Target, a STAS domain-containing protein from Succinimonas: MDITITENDTHTLMAVSGRIDAITSPDLDAKFNEYHENARKKAAKLPVVLDLSQAEYISSAGLRSVLKMAKTCNAEKNRLLICGIQPLVYEVFRISGFVSILTIVNTREDALAML

Starting binder, a 122-residue nanobody: DVQLVESGGGSVQAGGSLRLSCAASGRSLSTFIVAWFRQAPGKEREFVVAILQDGDLTSYADSVKGRFTISVDNAKDTVYLQMNSLKPEDTAVYYCAAKDMGPYSDSNEYYWGLGTQVTVSS

Structure prediction before any mutation:
Amino acid sequence: MDITITENDTHTLMAVSGRIDAITSPDLDAKFNEYHENARKKAAKLPVVLDLSQAEYISSAGLRSVLKMAKTCNAEKNRLLICGIQPLVYEVFRISGFVSILTIVNTREDALAML
Amino acid sequence: DVQLVESGGGSVQAGGSLRLSCAASGRSLSTFIVAWFRQAPGKEREFVVAILQDGDLTSYADSVKGRFTISVDNAKDTVYLQMNSLKPEDTAVYYCAAKDMGPYSDSNEYYWGLGTQVTVSS
Repeated sequence: MDITITENDTHTLMAVSGRIDAITSPDLDAKFNEYHENARKKAAKLPVVLDLSQAEYISSAGLRSVLKMAKTCNAEKNRLLICGIQPLVYEVFRISGFVSILTIVNTREDALAML
Repeated sequence: DVQLVESGGGSVQAGGSLRLSCAASGRSLSTFIVAWFRQAPGKEREFVVAILQDGDLTSYADSVKGRFTISVDNAKDTVYLQMNSLKPEDTAVYYCAAKDMGPYSDSNEYYWGLGTQVTVSS
């Protein structure tokens, strides 16, 4: 699993590739927590775009990490947009029952258009 | 490794109430998503409500918001669905389902109960 974080004037892009599972989800948690702490210190609450277009698998542990990210962003009144979810990965989100509390869009371009 | 037993189904007139129970055995549900799904004859199974207690998150289908309430009794490993202001379109078999969301879980599978029938007559 690889995670890239790109910050600019309008948003932070977190792009994830590979598998988000019990082995790798701690790395996702750590990257988000590091970003979140730095943003809090700067009082900069730019929207976060989580791009999952290259994430080919998510487990329950991975889904829990994403739900925690969403809860953290909501508590800080910061937007989290999730985009590019592959069909098999989307099924994990759908059957969880929590898609209605997430902002999920098809593409990165769609997410950026909502900013 | 988790068994789920639903109870509390039955017949009621429109506007009435029922309380469903989903009792778990084998493991604590504190790190699980526990959800209710329902399936009417000839229709696809649909999501009703879910709770992730560990994350303090709940999610309701729009069709049941304000009428249904999910709750948990951790001492009994039991999840409840209070269904108020029932309508004929709520008639279905209601299934309890649970998915382990613990930090060591790599499974995406739900454990399913056998279901309990709810019938709402006009």

The site on the target combined a helical stretch from Ser60 to Lys71, a largely hydrophobic patch around Val92, Ile95, Phe98 and Ile101, and loops carrying Asp21, Ala22 and Tyr57 to Ser59. The binder met it mainly through CDR2 and CDR3. Numbering is sequential along each chain and follows no antibody scheme.

Every structure and change in binding described here was predicted, not measured. Each mutant was compared with the parent sequence, meaning the best design up to that point.

## Mutant 1: position 103

With glutamate in place of Pro103, the binder was predicted to grip the target just as tightly. Both residues, in CDR3, only grazed the target's Ala22 and Ala61, so there was apparently little to gain or lose. The parent sequence was kept.

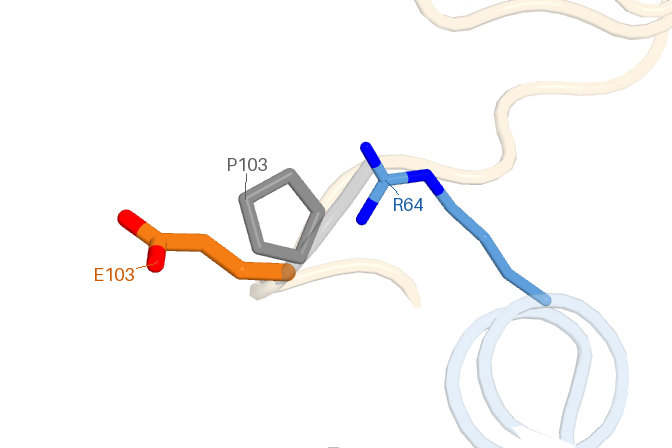
Glutamate in place of Pro103, with the target's Arg64; in close-ups the old side chain is gray, the new one orange and target residues blue. In every panel, a dashed line is a polar contact in that particular model; only those that persist from model to model count as bonds in the text.

## Mutant 2: position 108

On this prediction, leucine in place of Asn108 would weaken binding. The CDR3 asparagine had hydrogen-bonded to the backbone of the target's Ile58 and Ser60 and rested against its Ser59 and Val92. Leucine cannot make those side-chain bonds, which may have mattered in this parent sequence, but the mutant gave no reliable complex to inspect. It was dropped.

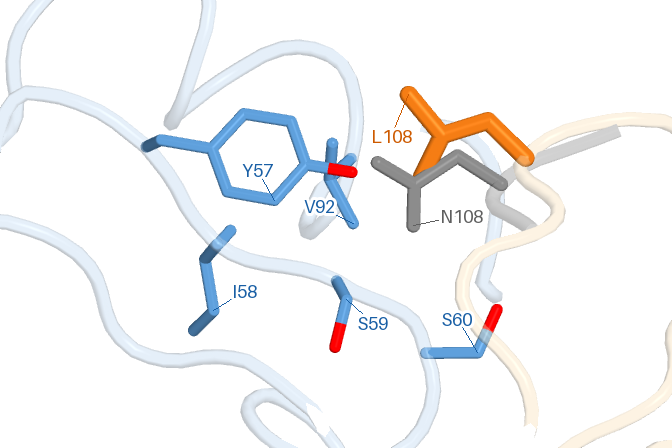
Leucine in place of Asn108, with the target's Tyr57 to Ser60 and Val92.

## Mutant 3: position 54

Serine in place of Asp54 made for a worse predicted binder. This CDR2 aspartate had formed a salt bridge with the target's Arg64, which a neutral serine cannot do. The lost charge pair was the likely cause, although the mutant could not be placed on the target with confidence. Asp54 stayed.

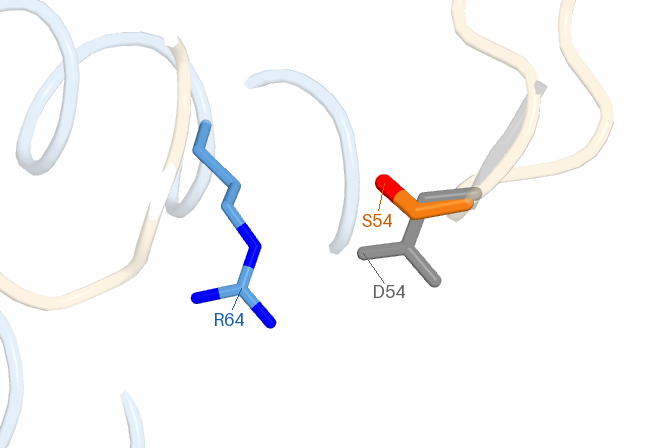
Serine in place of Asp54, with the target's Arg64.

## Mutant 4: positions 55, 101 and 103

Applied together to the parent sequence, leucine in place of Gly55, leucine in place of Met101 and glutamate in place of Pro103 strongly favored predicted binding. In CDR2, Gly55 had offered only a backbone hydrogen bond to the target's Lys71. Leucine kept it and also lay against the target's Arg64 and Lys68, whose long stems are hydrophobic despite their charged tips.

In CDR3, Leu101 covered the target's Ser60, Leu63 and Arg64 as methionine had, though without the backbone bond to Arg64, and Glu103 remained peripheral. The binder's Asp100 lost its bond to the target's Ser60. This mutant alone could not apportion the credit, and all three mutations entered the new parent sequence.

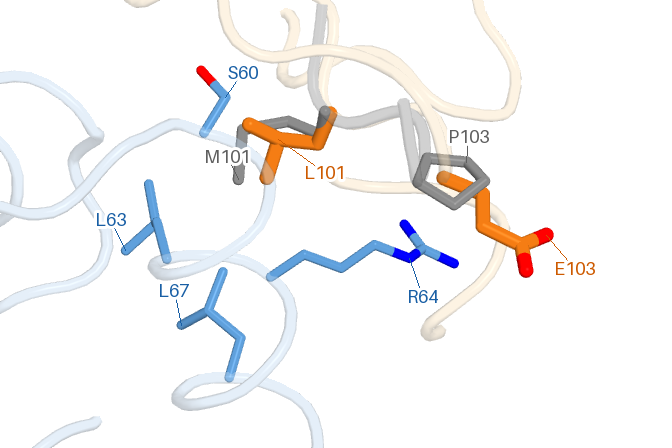
Leucine in place of Met101 and glutamate in place of Pro103, with the target's Ser60, Leu63, Arg64 and Leu67.

## Mutant 5: position 55

The binder with glycine back in place of Leu55 was a far weaker predicted hit than the parent sequence. The backbone bond to the target's Lys71 survived, but contact with its Arg64 and Lys68 vanished, and the binder's Leu52, Leu101 and Ser105 lost contacts too. This reversal isolated Leu55 as a major contributor, perhaps one that steadied the wider interface. Leucine was retained.

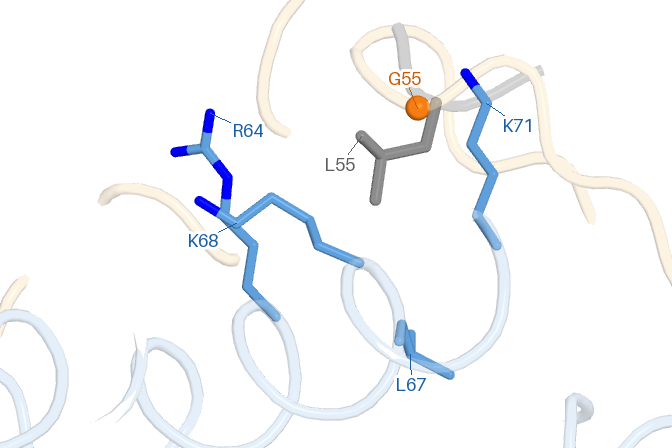
Glycine in place of Leu55, with the target's Arg64, Leu67, Lys68 and Lys71.

## Mutant 6: position 108

The form with aspartate in place of Asn108 was expected to hold the target about as tightly. It gave up the bond to the backbone of the target's Ile58 and the contacts with its Ser59 and Val92, but bonded to its Tyr57 and Ser60. The exchange seemed roughly even, and the parent sequence stood.

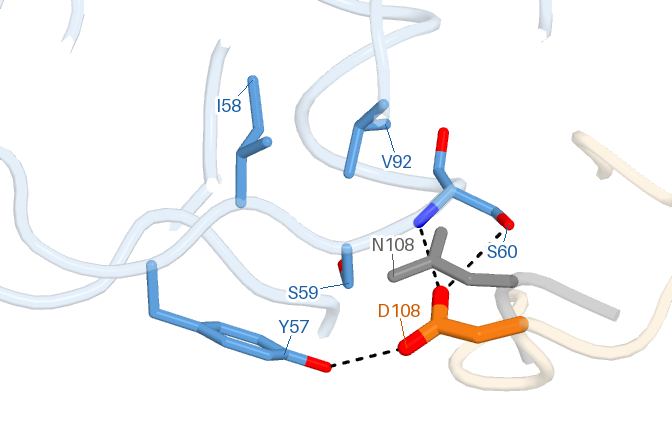
Aspartate in place of Asn108, with the target's Tyr57 to Ser60 and Val92.

## Mutant 7: positions 50, 55 and 100

Tryptophan in place of both Ala50 and Leu55, with alanine in place of Asp100, would make binding much weaker on this prediction. Ala50 had sat against the target's Phe98 and Leu55 against its Arg64 and Lys68, while Asp100 only skimmed its Ser60. Large rings may have crowded the CDR2 face, but no dependable structure emerged and no single mutation could be blamed. None was kept.

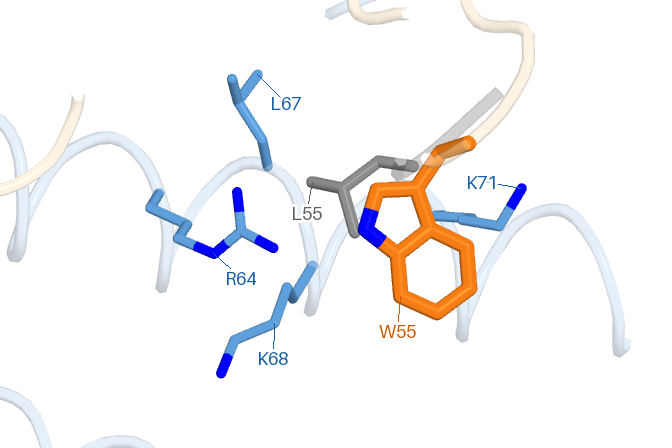
Tryptophan in place of Leu55, laid onto the parent sequence's pose, with the target's Arg64, Leu67, Lys68 and Lys71.

## Mutant 8: position 108

Leucine in place of Asn108, tried on the current parent sequence, made for an essentially unchanged predicted binder. It lost the hydrogen bonds to the target's Ile58 and Ser60 while still touching its Ser59 and Val92. The same mutation had hurt in mutant 2, so the stronger interface elsewhere may have made those bonds dispensable. It was not adopted.

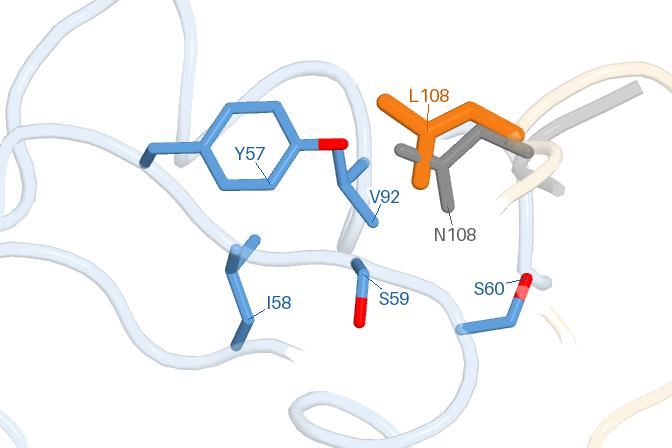
Leucine in place of Asn108, with the target's Tyr57 to Ser60 and Val92.

## Mutant 9: position 59

Tyrosine in place of the binder's Ser59 disfavored binding in the model. This CDR2 serine had touched the target's Phe98 and hydrogen-bonded to its Ser100 and the backbone of its Gly97. Tyrosine lay against the target's Phe98, Ser100 and Ile101 but made neither bond. The extra surface apparently did not replace a small, well-placed hydroxyl, and serine stayed.

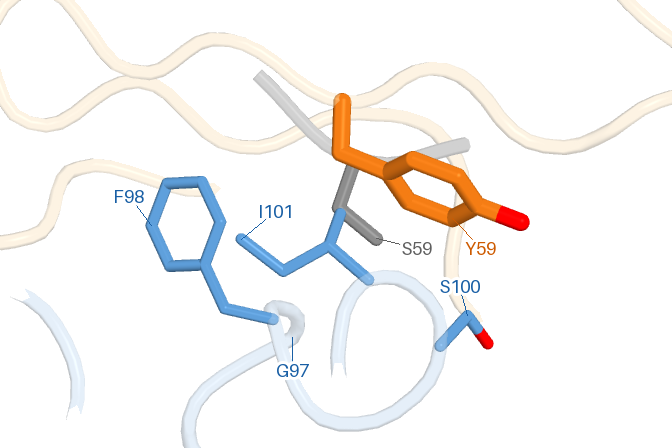
Tyrosine in place of the binder's Ser59, with the target's Gly97, Phe98, Ser100 and Ile101.

## Mutant 10: positions 52, 55 and 105

With isoleucine in place of Leu52, aspartate in place of Leu55 and threonine in place of Ser105, the binder was a weaker predicted hit. Ile52 still met the target's Phe98. Asp55 kept leucine's contacts and formed a salt bridge with the target's Arg64, but the binder's Asp54 lost its own, suggesting that the acids competed for one partner.

In CDR3, Thr105 lacked serine's backbone bond to the target's Ala61. The binder's Leu57 and Leu101 also lost hydrophobic contacts. The cost could not be pinned on one mutation, and all were discarded.

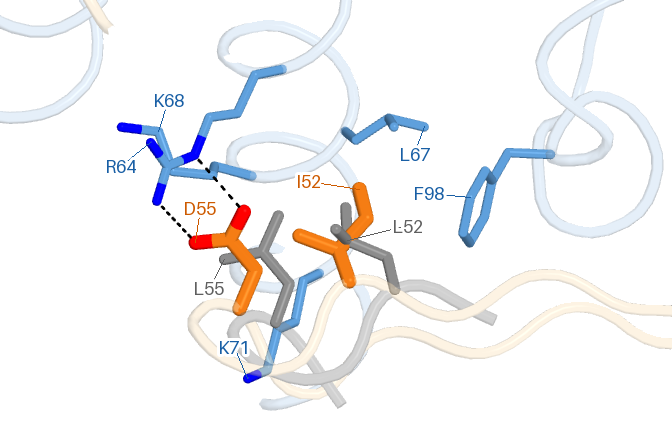
Aspartate in place of Leu55 and isoleucine in place of Leu52, with the target's Arg64, Leu67, Lys68, Lys71 and Phe98.

## Mutant 11: position 99

The form with methionine in place of Lys99 was predicted to grip the target more tightly. The CDR3 lysine had hovered near the target's Ser60, Leu63, Val92 and Ile95, whereas methionine settled against Ser60 and Ile95. An uncharged chain of similar length probably suited these mostly hydrophobic surroundings better.

The binder's Asp100 and Ser105 gained hydrogen bonds to the target's Ser60 as Asn108 lost its own, and the binder's Tyr110 gained one to the backbone of the target's Ser96. This mutant became the parent sequence.

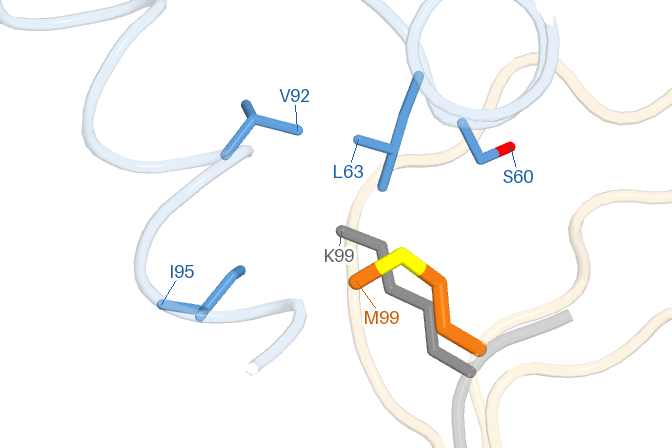
Methionine in place of Lys99, with the target's Ser60, Leu63, Val92 and Ile95.

## Mutant 12: positions 33, 54 and 106

On this prediction, tyrosine in place of Ile33, proline in place of Asp54 and threonine in place of Asp106 would make binding far weaker. Ile33, in CDR1, had touched the target's Ser96 and Phe98. Asp106, in CDR3, had bonded to the target's Ala22 and Ser59, despite the nearby like charge of its Asp21. Losing the Asp54 salt bridge echoed mutant 3, but with three mutations and no trustworthy complex, the cause remained open. The parent sequence was kept.

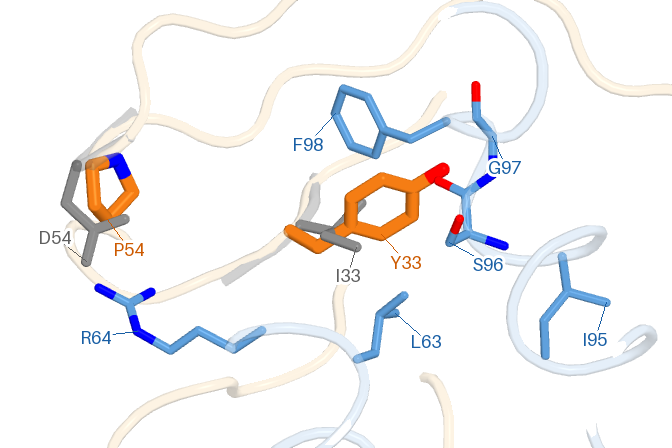
Tyrosine in place of Ile33 and proline in place of Asp54, laid onto the parent sequence's pose, with the target's Leu63, Arg64 and Ile95 to Phe98.

## Mutant 13: position 107

Arginine in place of Ser107 made for a binder of much the same predicted strength. This CDR3 position held the target's Ser60 through its backbone, and arginine preserved part of that bonding, which may explain the tolerance. Nearby, the binder's Asn108 regained a bond to that serine while Met99 lost touch with it. The mutation was not carried forward.

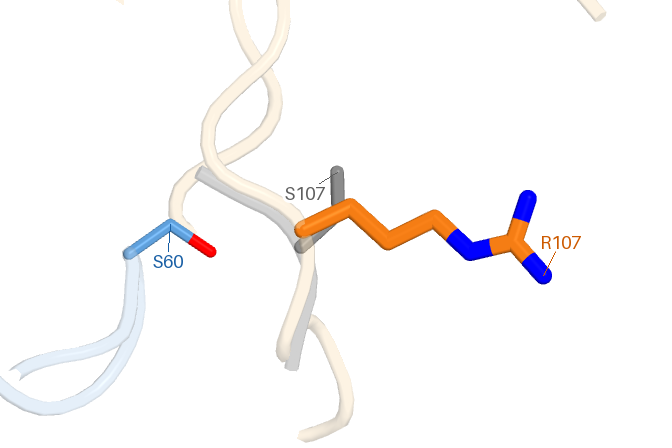
Arginine in place of Ser107, with the target's Ser60.

## Mutant 14: position 101

Applied to the parent sequence, methionine back in place of Leu101 was neutral for predicted binding. Either hydrophobic side chain covered the target's Ser60, Leu63 and Arg64. Taken with mutants 1 and 5, this pointed to Leu55 as the main source of the gain in mutant 4. Leu101 remained.

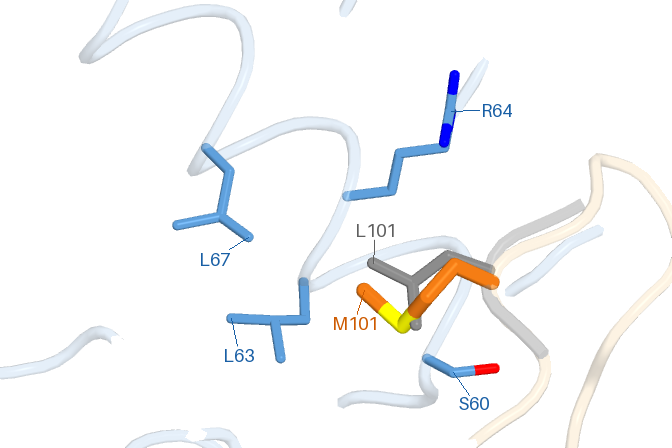
Methionine in place of Leu101, with the target's Ser60, Leu63, Arg64 and Leu67.

## Mutant 15: positions 58, 108 and 110

The binder with alanine in place of Thr58, valine in place of Asn108 and lysine in place of Tyr110 was computed to be a weaker hit. Position 58, in CDR2, hardly reached the target in either form. Val108 lost the bond to the backbone of the target's Ile58. Lys110, in CDR3, kept tyrosine's contacts with the target's Ile95 but not the bond to its Ser96, and the binder's Met99 slipped away from the target's Ser60. These losses may have added up, but none was isolated. The mutant was set aside.

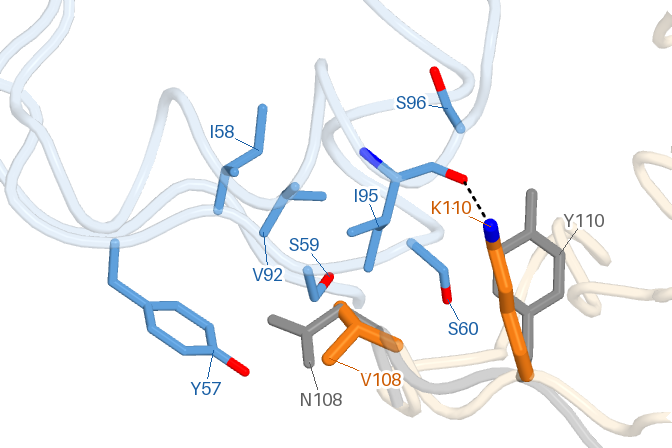
Valine in place of Asn108 and lysine in place of Tyr110, with the target's Tyr57 to Ser60, Val92, Ile95 and Ser96.

## Mutant 16: position 59

With arginine in place of the binder's Ser59, the modelled grip on the target was looser. Arginine kept the bond to the backbone of the target's Gly97 and lay along its Gly97, Phe98 and Ser100. Like tyrosine, however, it lost the hydrogen bond to Ser100, suggesting that this bond, or serine's small size, mattered. Serine again stayed.

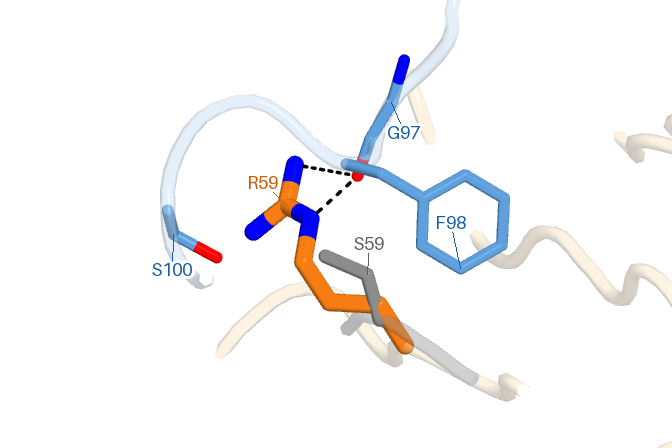
Arginine in place of the binder's Ser59, with the target's Gly97, Phe98 and Ser100.

## Mutant 17: position 108

Glutamine in place of Asn108 would strengthen binding, on this prediction. It preserved the bond to the backbone of the target's Ile58 and the contact with its Val92, and leaned on its Tyr57 instead of its Ser59. One extra methylene seemingly let the amide keep its bond while reaching the aromatic residue, a combination that leucine, aspartate and valine had not achieved. This mutant became the parent sequence.

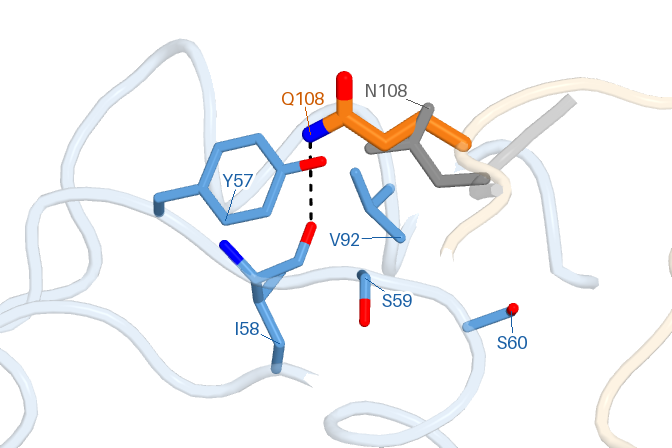
Glutamine in place of Asn108, with the target's Tyr57 to Ser60 and Val92.

## Mutant 18: position 110

Against the target, isoleucine in place of Tyr110 made for a comparable predicted binder. It still touched the target's Ile95 but lost the bonds to the backbone there and at Ser96. The binder's Phe37, Ala50 and Leu101 gained contacts while its Met99, Ser105 and Asp106 lost some, and the changes appeared to cancel. Tyrosine was kept.

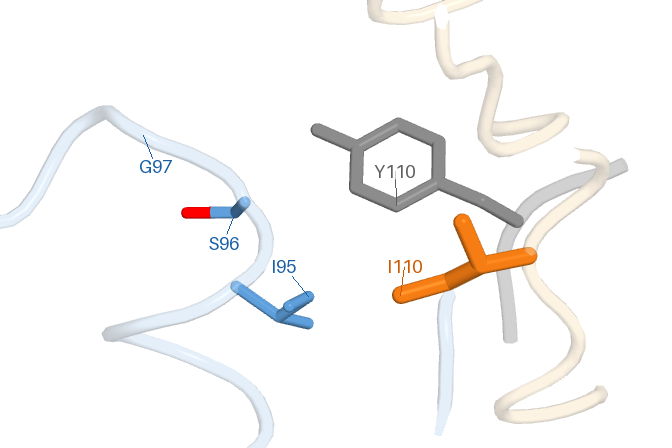
Isoleucine in place of Tyr110, with the target's Ile95, Ser96 and Gly97.

## What the predictions favored

The best design overall was mutant 17: DVQLVESGGGSVQAGGSLRLSCAASGRSLSTFIVAWFRQAPGKEREFVVAILQDLDLTSYADSVKGRFTISVDNAKDTVYLQMNSLKPEDTAVYYCAAMDLGEYSDSQEYYWGLGTQVTVSS

It differed from the start by Leu55, Met99, Leu101, Glu103 and Gln108. Its predicted binding was far better, and its interface was modelled with confidence.

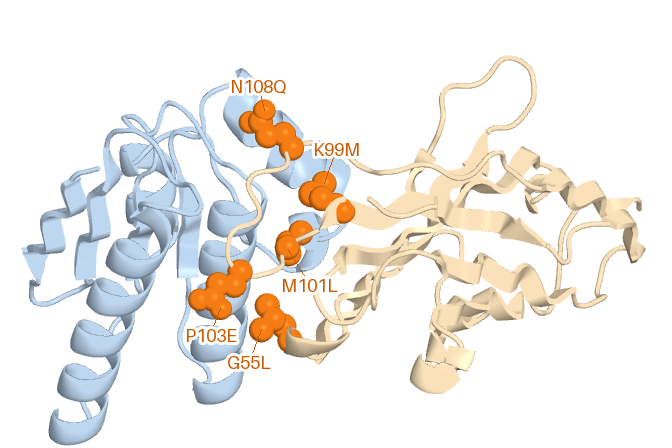
The whole final complex, with the target pale blue, the binder pale orange and side chains that differ from the start as orange spheres.

The predictions favored hydrophobic side chains along the target's helices: leucine at binder position 55 against Arg64, Leu67 and Lys68, methionine at 99 against Ser60 and Ile95, and leucine or methionine at 101. The binder's Ile33, Ala50, Leu52 and Leu57 surrounded the target's Phe98, though none was tested alone.

Among polar residues, they favored aspartate at binder position 54 for the target's Arg64, a small serine at 59 for its Gly97 and Ser100, and glutamine at 108 for its Tyr57 and Ile58 backbone. Binder positions 103, 107 and 110 tolerated the single mutations tried.

They argued against glycine at binder position 55, removing the acid at 54, and bulky residues at 59. Tryptophans at 50 and 55 and a second acid beside Asp54 were also suspect, but only on the evidence of combined mutations.